The target is the Coenzyme Q-binding protein COQ10 START domain-containing protein from Dactylosporangium.

Target sequence: MIIVQDAVRVGVPAASAYAHLVRFDEYPRFMSGVLGCTPVDDAAAHLTLDVGGCRVELDAVIADTDPDAYVHWDAATLSESFWLQETAGHTDVTAVLRLDQHSVRLYDDLPEDVLRRRLRMDLKGFRRLCEESGDAR

Starting nanobody sequence: EVKLVESGGGLVQPGGSLRLSCAASGFTFIKYRMGWYRQTPGKQRDLVADITSRGYASYGDSVKGRFTISRDNTKNTVYLQMNSLKPEDTAVYYCAAQSKRNPNDLYWGQGTQVTVSS

A model of the two together, with the target as the first chain:
């Protein structure tokens, strides 16, 4: 199990950030390396991702939530948790990304660094999504 | 007062089974991600398993396929079923609760000893 954590501060309220994270059809707009996304419903999708040169196919679901505060999605091979903490109309988004390395073999000698770089890029993309969607303020 | 009380540890032969329990109180149980960690002397606590309030579980590499985490939200209790135990599983096992509101709010139990030896 590879586990990485990172955070970003976004210029929107927690409710606005939360609204993006509970919709899988919006994940391709901020996730790195999305090769395909086939929605099953609002809370589930089949995703195909490029993670460090490795193709990963996922049946992902929104597995747990706490409104405006927490979203967890799970696909057995890969999962991600988001915490949302609002201060002064901005939101600190903390994310933990987990990869089951028994199900996926990364080719890089430093697989934790591969996953950490991906998480950083995804969080930057998420900030852009939130702030460019007109939700700011 | 947050309180996590582990039970079910003990001495068992290799290949045996144990079931750990953790009774939780002092917080709204469904607002917490629950988990089991273990620690050997001189080492950091390692994740064994955790479980969301909706029952989605994750496992450490060394226990996957042998251990099963579960939770009963009506009894505020989390369980660890440990099968096919090995001497390498010998450790103090800790129950943990992590808030869905603040990732830094993490509470620990006192721990229960599991010893696997002939």
């Amino acid at each position: 199990m590879i586990i990485v954590q990172d955070a970003v501060r976004v210029g929107v309220p927690a409710a606005s950030a939360y609204a993006h994270l509970v919709r899988f059809d919006e994940y391709p707009r901020f996730m790195s390396g999305v090769l395909g996304c086939t929605p099953v419903d609002d809370a589930a999708a089949h995703l195909t991702l490029d993670v460090g040169g490795c193709r990963v196919e996922l049946d992902a679901v929104i597995a747990d939530t706490d409104p405006d505060a927490y979203v967890h999605w799970d696909a057995a091979t890969l999962s991600e948790s988001f915490w949302l903490q609002e201060t002064a109309g901005h939101t600190d988004v903390t994310a933990v990304l987990r990869l089951d390395q028994h199900s996926v073999r990364l080719y890089d000698d430093l697989p934790e660094d591969v996953l950490r770089r991906r998480l950083r890029m995804d969080l930057k993309g998420f900030r852009r999504l939130c702030e460019e969607s007109g939700d700011a303020r | 007062e947050v309180k996590l009380v582990e039970s079910g540890g003990g001495l068992v032969q290799p290949g045996g089974s144990l079931r750990l329990s953790c009774a939780a109180s002092g917080f709204t149980f469904i607002k917490y991600r629950m988990g089991w960690y273990r620690q050997t002397p001189g080492k950091q606590r390692d994740l064994v398993a955790d479980i969301t309030s909706r029952g989605y579980a994750s496992y450490g590499d060394s226990v996957k396929g042998r251990f099963t985490i579960s939770r009963d939200n009506t009894k505020n209790t989390v369980y660890l079923q440990m099968n096919s135990l090995k001497p390498e599983d010998t450790a103090v096992y800790y129950c943990a609760a992590q808030s869905k509101r603040n990732p830094n709010d993490l509470y620990w139990g006192q721990g229960t000893q599991v010893t696997v030896s002939s």

All structures and binding outcomes here are computed predictions, not measurements.

The first variant changes the binder's Asp50 to Pro and Tyr59 to Phe, both in CDR2 (numbering is sequential along each chain). Asp50 forms a salt bridge with target Arg98, while Tyr59 only grazes target Met1. Computed binding falls sharply, and the starting design remains the incumbent. Neither new residue holds a steady contact. Although binder Ser58 gains a hydrogen bond, Arg33 loses those to target Tyr70 and Ser81, and Lys64 its salt bridge to target Asp100. Proline, which removes a charge and constrains the backbone, is the likelier cause.

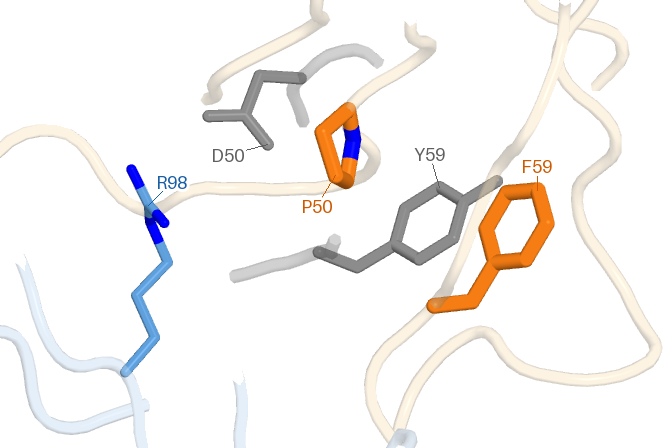
Asp50 to Pro and Tyr59 to Phe with target Arg98, showing old side chains in gray, new ones in orange and target residues in blue. The close-ups each come from a single predicted structure, whose polar contacts are dashed; the text goes by what most predictions agree on, which may be fewer bonds.

Next, Arg54 to Phe in CDR2 accompanies Lys100 to Gln in CDR3. Arg54 hydrogen-bonds to the backbone of target Ile62 and touches Ala63. Lys100 pairs with target Asp64, bonds to the Thr65 backbone and lies against Asp66 and Tyr70. The variant ranks far worse, and the model cannot place it reliably. Removing positive charge beside an acidic patch may be responsible.

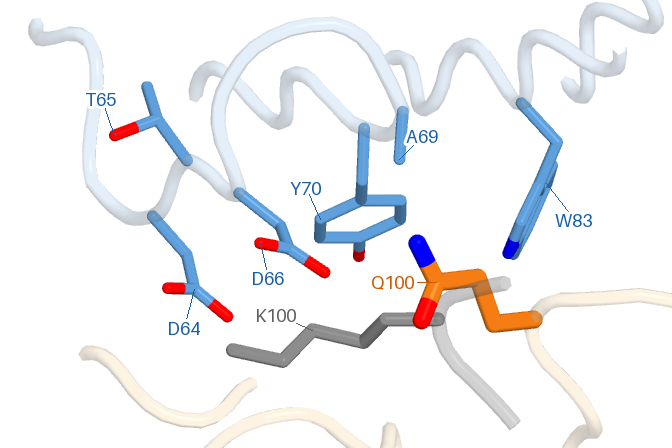
Lys100 to Gln among target Asp64, Thr65, Asp66 and Tyr70.

Lys100 to Tyr, made alone, replaces the same partner of target Asp64 with an aromatic residue. It is predicted to impair binding severely. The tyrosine hydrogen-bonds to Asp64 and touches target Tyr70, but the salt bridge is gone, suggesting that a neutral donor cannot substitute for the charge.

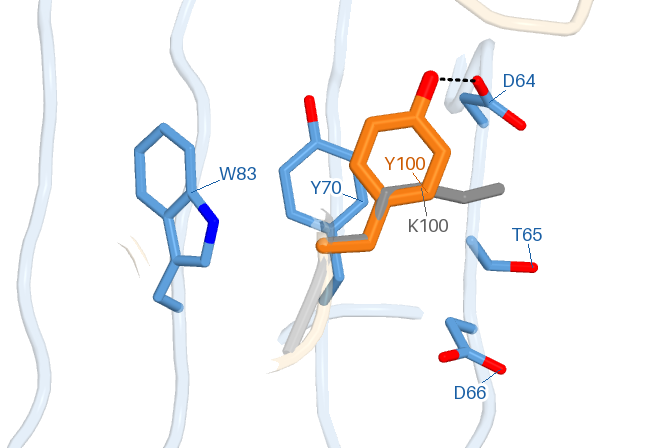
Lys100 to Tyr beside target Asp64, Asp66 and Tyr70.

Another variant combines Ser53 to Arg in CDR2 with Ser99 to Asp in CDR3. Ser53 hydrogen-bonds to target Asp64 through both side chain and backbone, and the backbone of Ser99 bonds to target Trp83. This combination ranks far worse and yields no dependable complex. Such close backbone approaches may leave little room for larger side chains.

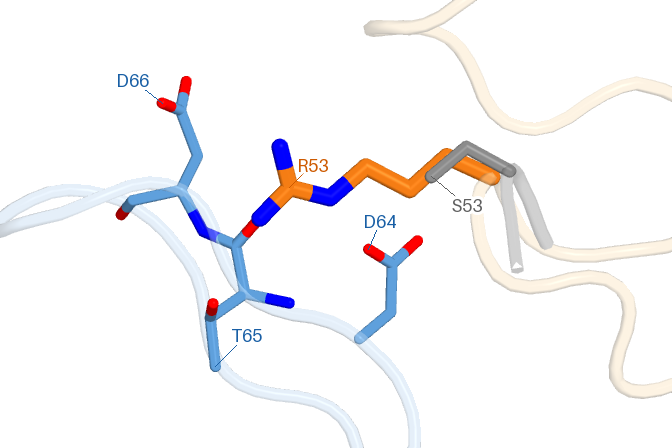
Ser53 to Arg, overlaid on the earlier design's pose, near target Asp64, Thr65 and Asp66.

Arg33 to Val in CDR1 comes with Gln98 to Asn in CDR3. Arg33 hydrogen-bonds to target Tyr70, His72 and Ser81, close to the like charge of target Arg98, while binder Gln98 rests on target Trp83. Computed binding goes down steeply. Val33 scarcely reaches Tyr70, and Asn98 scarcely reaches Trp83, so shortening either side chain may loosen the fit against these rings.

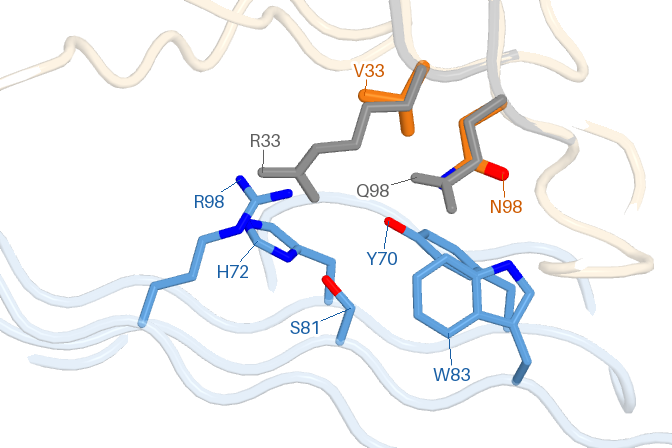
Arg33 to Val and Gln98 to Asn with target Tyr70, His72, Ser81 and Trp83.

Within CDR3, Asn102 to Glu is paired with Pro103 to Ile. Asn102 skims target Trp83 and Gln85, and Pro103 sits against target Trp83 and Thr94. The ranking is essentially unchanged, and the incumbent stays. Glu102 remains peripheral, while Ile103 keeps the Trp83 contact without Thr94, which suggests that the latter is dispensable.

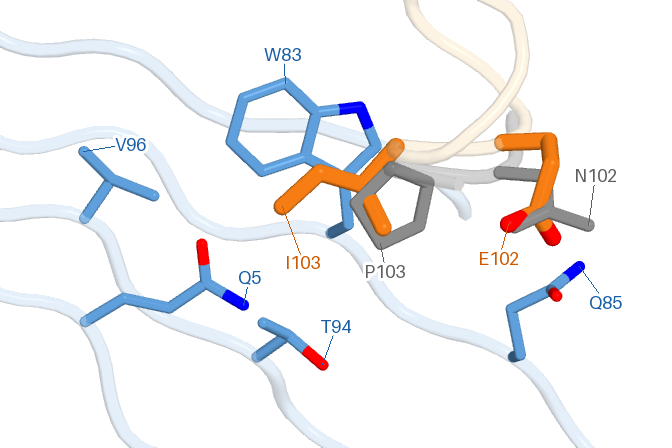
Asn102 to Glu and Pro103 to Ile near target Trp83, Gln85 and Thr94.

The next variant changes Tyr56 to Phe in CDR2 and Pro103 to Asn. Tyr56 covers target Val61 and Ala63, and the proline meets target Trp83 and Thr94. The pair is predicted to impair binding. Both new residues retain those contacts, and Phe56 also touches target Asp74, so the contacts do not explain the decline.

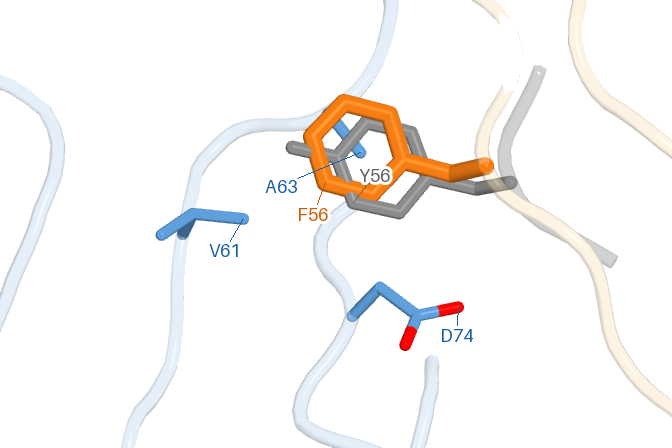
Tyr56 to Phe beside target Val61, Ala63 and Asp74.

Thr52 to Val alters a CDR2 residue lying against target Asp64 and His72. Computed binding goes up, and this variant becomes the incumbent. Valine keeps the same neighbors, although binder Lys100 loses its bond to the target Thr65 backbone. Exchanging a hydroxyl for a methyl preserves the shape and plausibly avoids burying a polar group that has no hydrogen-bond partner on the target.

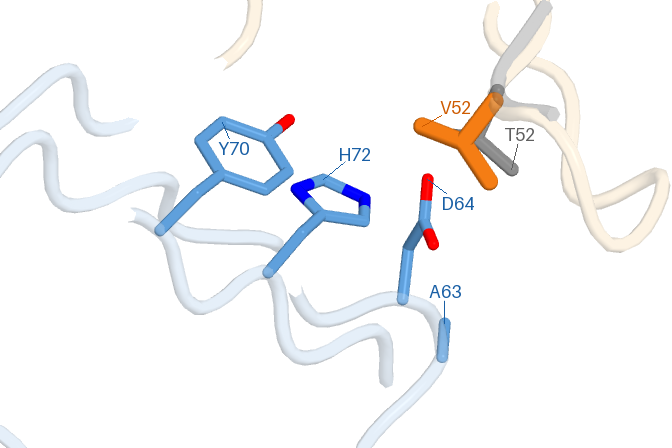
Thr52 to Val among target Ala63, Asp64, Tyr70 and His72.

On this background, Arg33 to Tyr is combined with Val52 to Tyr. The arginine bonds to target Tyr70, His72 and Ser81, and the valine touches target Asp64 and His72. The variant ranks far worse, with no trustworthy binding arrangement. Bulky rings directed at the same patch probably crowd it.

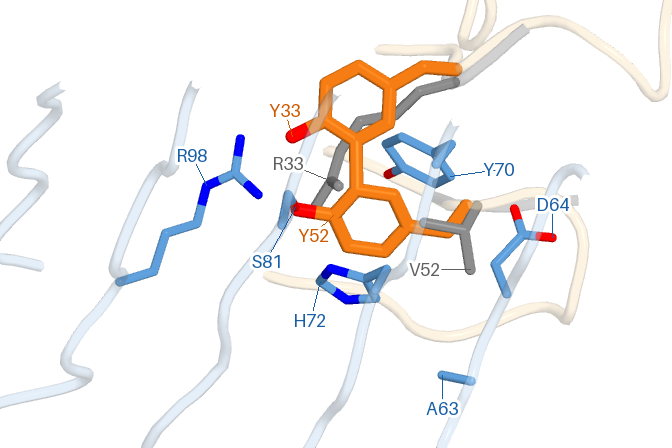
Arg33 to Tyr and Val52 to Tyr, overlaid on the earlier design's pose, with target Asp64, Tyr70, His72 and Ser81.

Arg33 to Glu reverses the charge facing target Tyr70, His72 and Ser81, while Pro103 to Phe enlarges the residue on target Trp83 and Thr94. Predicted binding stays about level, and neither change is kept. Glu33 hydrogen-bonds to Tyr70 and Ser81 and touches Trp83. Phe103 retains the proline's contacts, reaches target Gln5 and bonds through its backbone to target Gln85. Arginine thus appears replaceable, although opposing effects of the two changes could cancel.

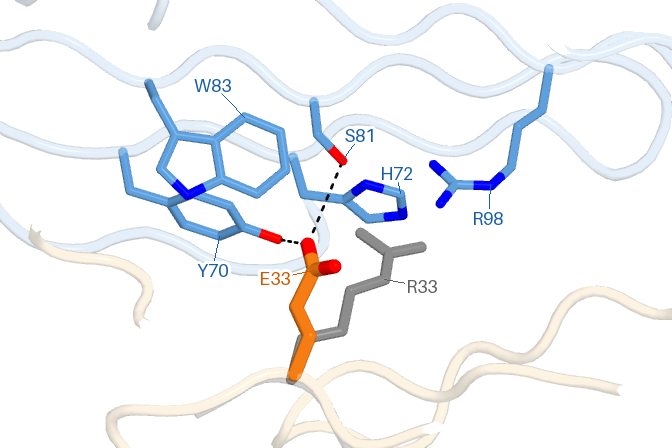
Arg33 to Glu near target Tyr70, Ser81, Trp83 and Arg98.

Val52 to Tyr is then paired with Pro103 to Tyr, replacing the valine against target Asp64 and His72 and the proline against target Trp83 and Thr94. Computed binding drops heavily. Tyr52 adds contact with target Tyr70 and Tyr103 bonds to target Gln5, but binder Arg33 loses its hydrogen bonds to target Tyr70 and Ser81. Both variants carrying Tyr52 fare badly, suggesting that this ring displaces its neighbors.

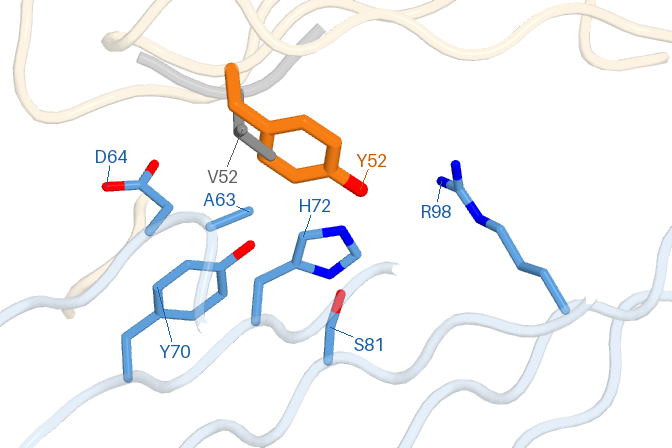
Val52 to Tyr beside target Asp64, Tyr70 and His72.

Ser58 to Asp in CDR2 comes with Leu106 to Ile in CDR3. Ser58 touches target Met1, whereas Leu106 has no persistent contact. The variant ranks better, and both changes are carried forward. Asp58 keeps Met1 and adds a salt bridge to target Arg98 and a hydrogen bond to target Ser79, apparently outweighing the like charge of nearby target Asp74. Ile106 stays off the interface, making Asp58 the likelier contributor, though it is not tested alone.

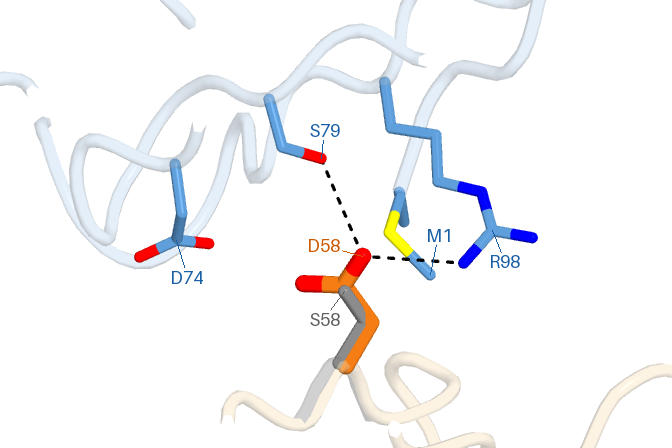
Ser58 to Asp among target Met1, Asp74, Ser79 and Arg98.

The following variant changes Arg33 to Ile and, in CDR3, Asp105 to Leu. Here Arg33 bonds to target Tyr70 and Ser81 near target Arg98, and Asp105 makes no lasting contact. The pair is predicted to improve binding and gives the new incumbent. Ile33 rests against Tyr70, while Leu105 does not engage the target. Isoleucine may relieve repulsion from Arg98 while reaching the ring better than valine, but an indirect contribution from Leu105 cannot be excluded.

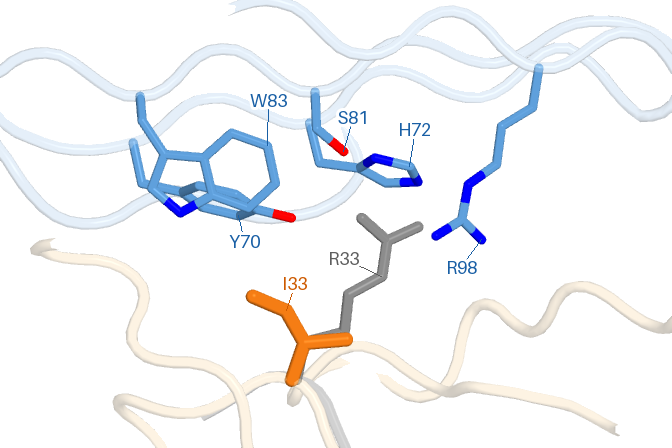
Arg33 to Ile with target Tyr70, His72, Ser81 and Arg98.

Asn102 to Asp places a charge on a residue that only brushes target Trp83 and Gln85. It ranks about the same and is not retained. Aspartate makes equally marginal contact, consistent with a tolerant position at the rim.

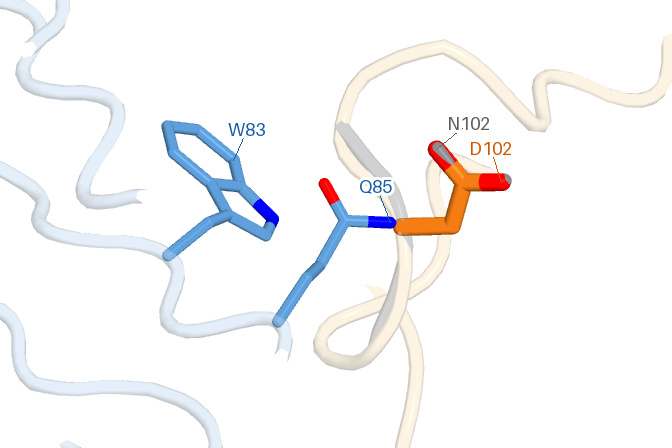
Asn102 to Asp near target Trp83 and Gln85.

Lys100 to Trp replaces the side chain that pairs with target Asp64 and lies along Asp66 and Tyr70. Computed binding goes far down, and no reliable complex emerges. As with tyrosine, loss of the charge is a likely reason, perhaps compounded by bulk.

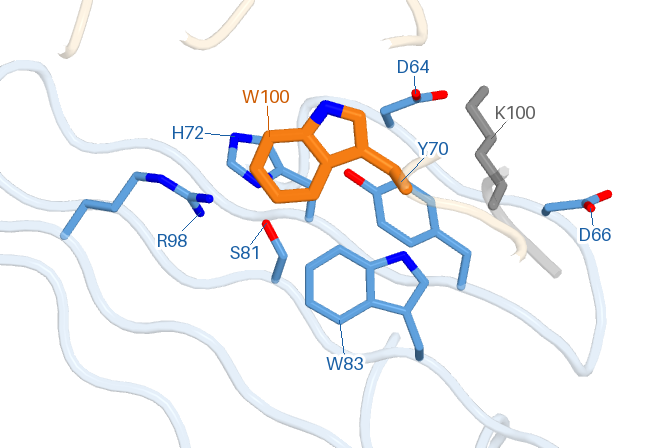
Lys100 to Trp among target Asp64, Asp66, Tyr70 and Trp83.

Ser99 to Arg and Lys100 to Asp alter adjacent residues, one bonding through its backbone to target Trp83 and the other pairing with target Asp64. The variant ranks far worse, and its placement is uncertain. The new aspartate probably repels target Asp64 and Asp66, and an arginine next door does not rescue it.

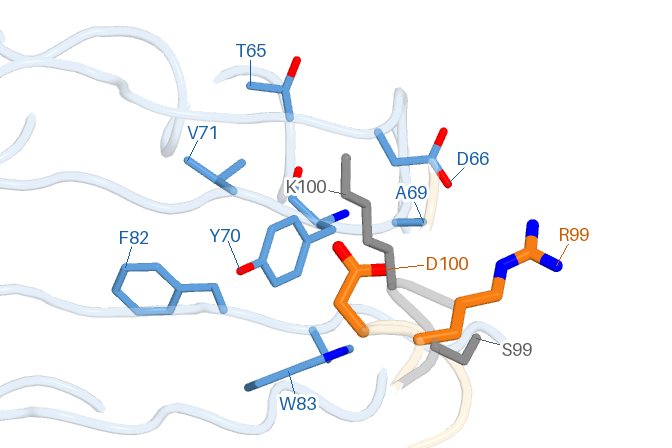
Ser99 to Arg and Lys100 to Asp, overlaid on the earlier design's pose, near target Asp66, Tyr70 and Trp83.

Val52 to Thr, against target Asp64 and His72, is combined with Pro103 to Tyr, against target Trp83 and Thr94. The pair is predicted to impair binding and is set aside. Thr52 keeps the valine's contacts and Tyr103 adds hydrogen bonds to target Gln5 and Gln85, but binder Asp58 loses its bond to target Ser79. The decline fits the earlier preference for valine, though the tyrosine may also contribute.

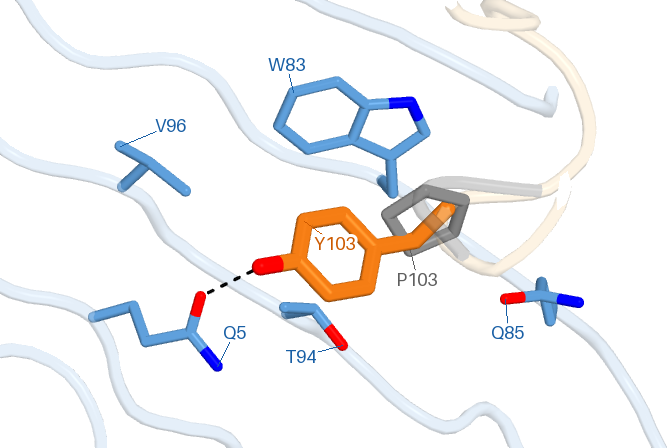
Pro103 to Tyr beside target Gln5, Trp83, Gln85 and Thr94.

The best design overall carries Arg33 to Ile, Thr52 to Val, Ser58 to Asp, Asp105 to Leu and Leu106 to Ile. It ranks far better than the start, and its interface is modeled with confidence.

Final sequence: EVKLVESGGGLVQPGGSLRLSCAASGFTFIKYIMGWYRQTPGKQRDLVADIVSRGYADYGDSVKGRFTISRDNTKNTVYLQMNSLKPEDTAVYYCAAQSKRNPNLIYWGQGTQVTVSS

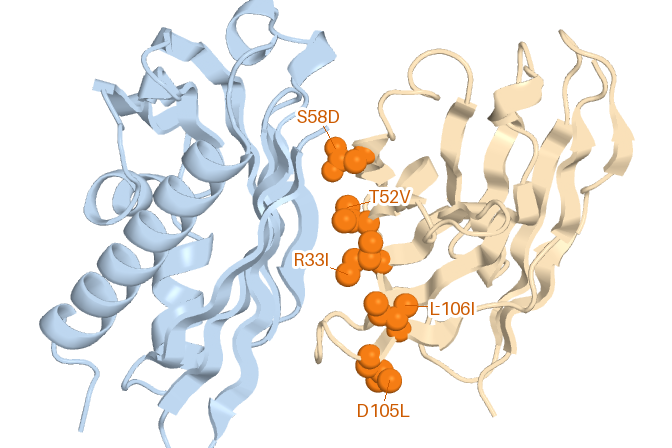
The final complex, with the target in pale blue, the binder in pale orange and side chains that differ from the start as orange spheres.

The predictions favor a binder that complements the target's oppositely charged patches. Target Asp64 and Asp66 are met by binder Lys100, Lys31 and Arg101, with the clearest evidence for Lys100, since every variant replacing it ranks far worse. Target Arg98 is best met by aspartates at binder positions 50 and 58. Between these patches, target Tyr70 and His72 favor moderately sized nonpolar side chains: valine at 52 and, less certainly, isoleucine at 33.

The favored design also keeps small serines at 53 and 99 for backbone hydrogen bonding, Tyr56 over target Val61 and Ala63, and Gln98 against target Trp83, although these were changed only in pairs. Its framework residues Asp61 and Lys64 contact target Met1, Asp100, His102 and Ser103, but remain untested. Binder position 102 tolerates acidic residues, and 103 appears to accept other hydrophobic ones without clear gain. The predictions argue against a neutral or acidic residue at 100, tyrosine at 52 and probably proline at 50, and added contacts at the rim do not appear to offset a poorer fit at the center.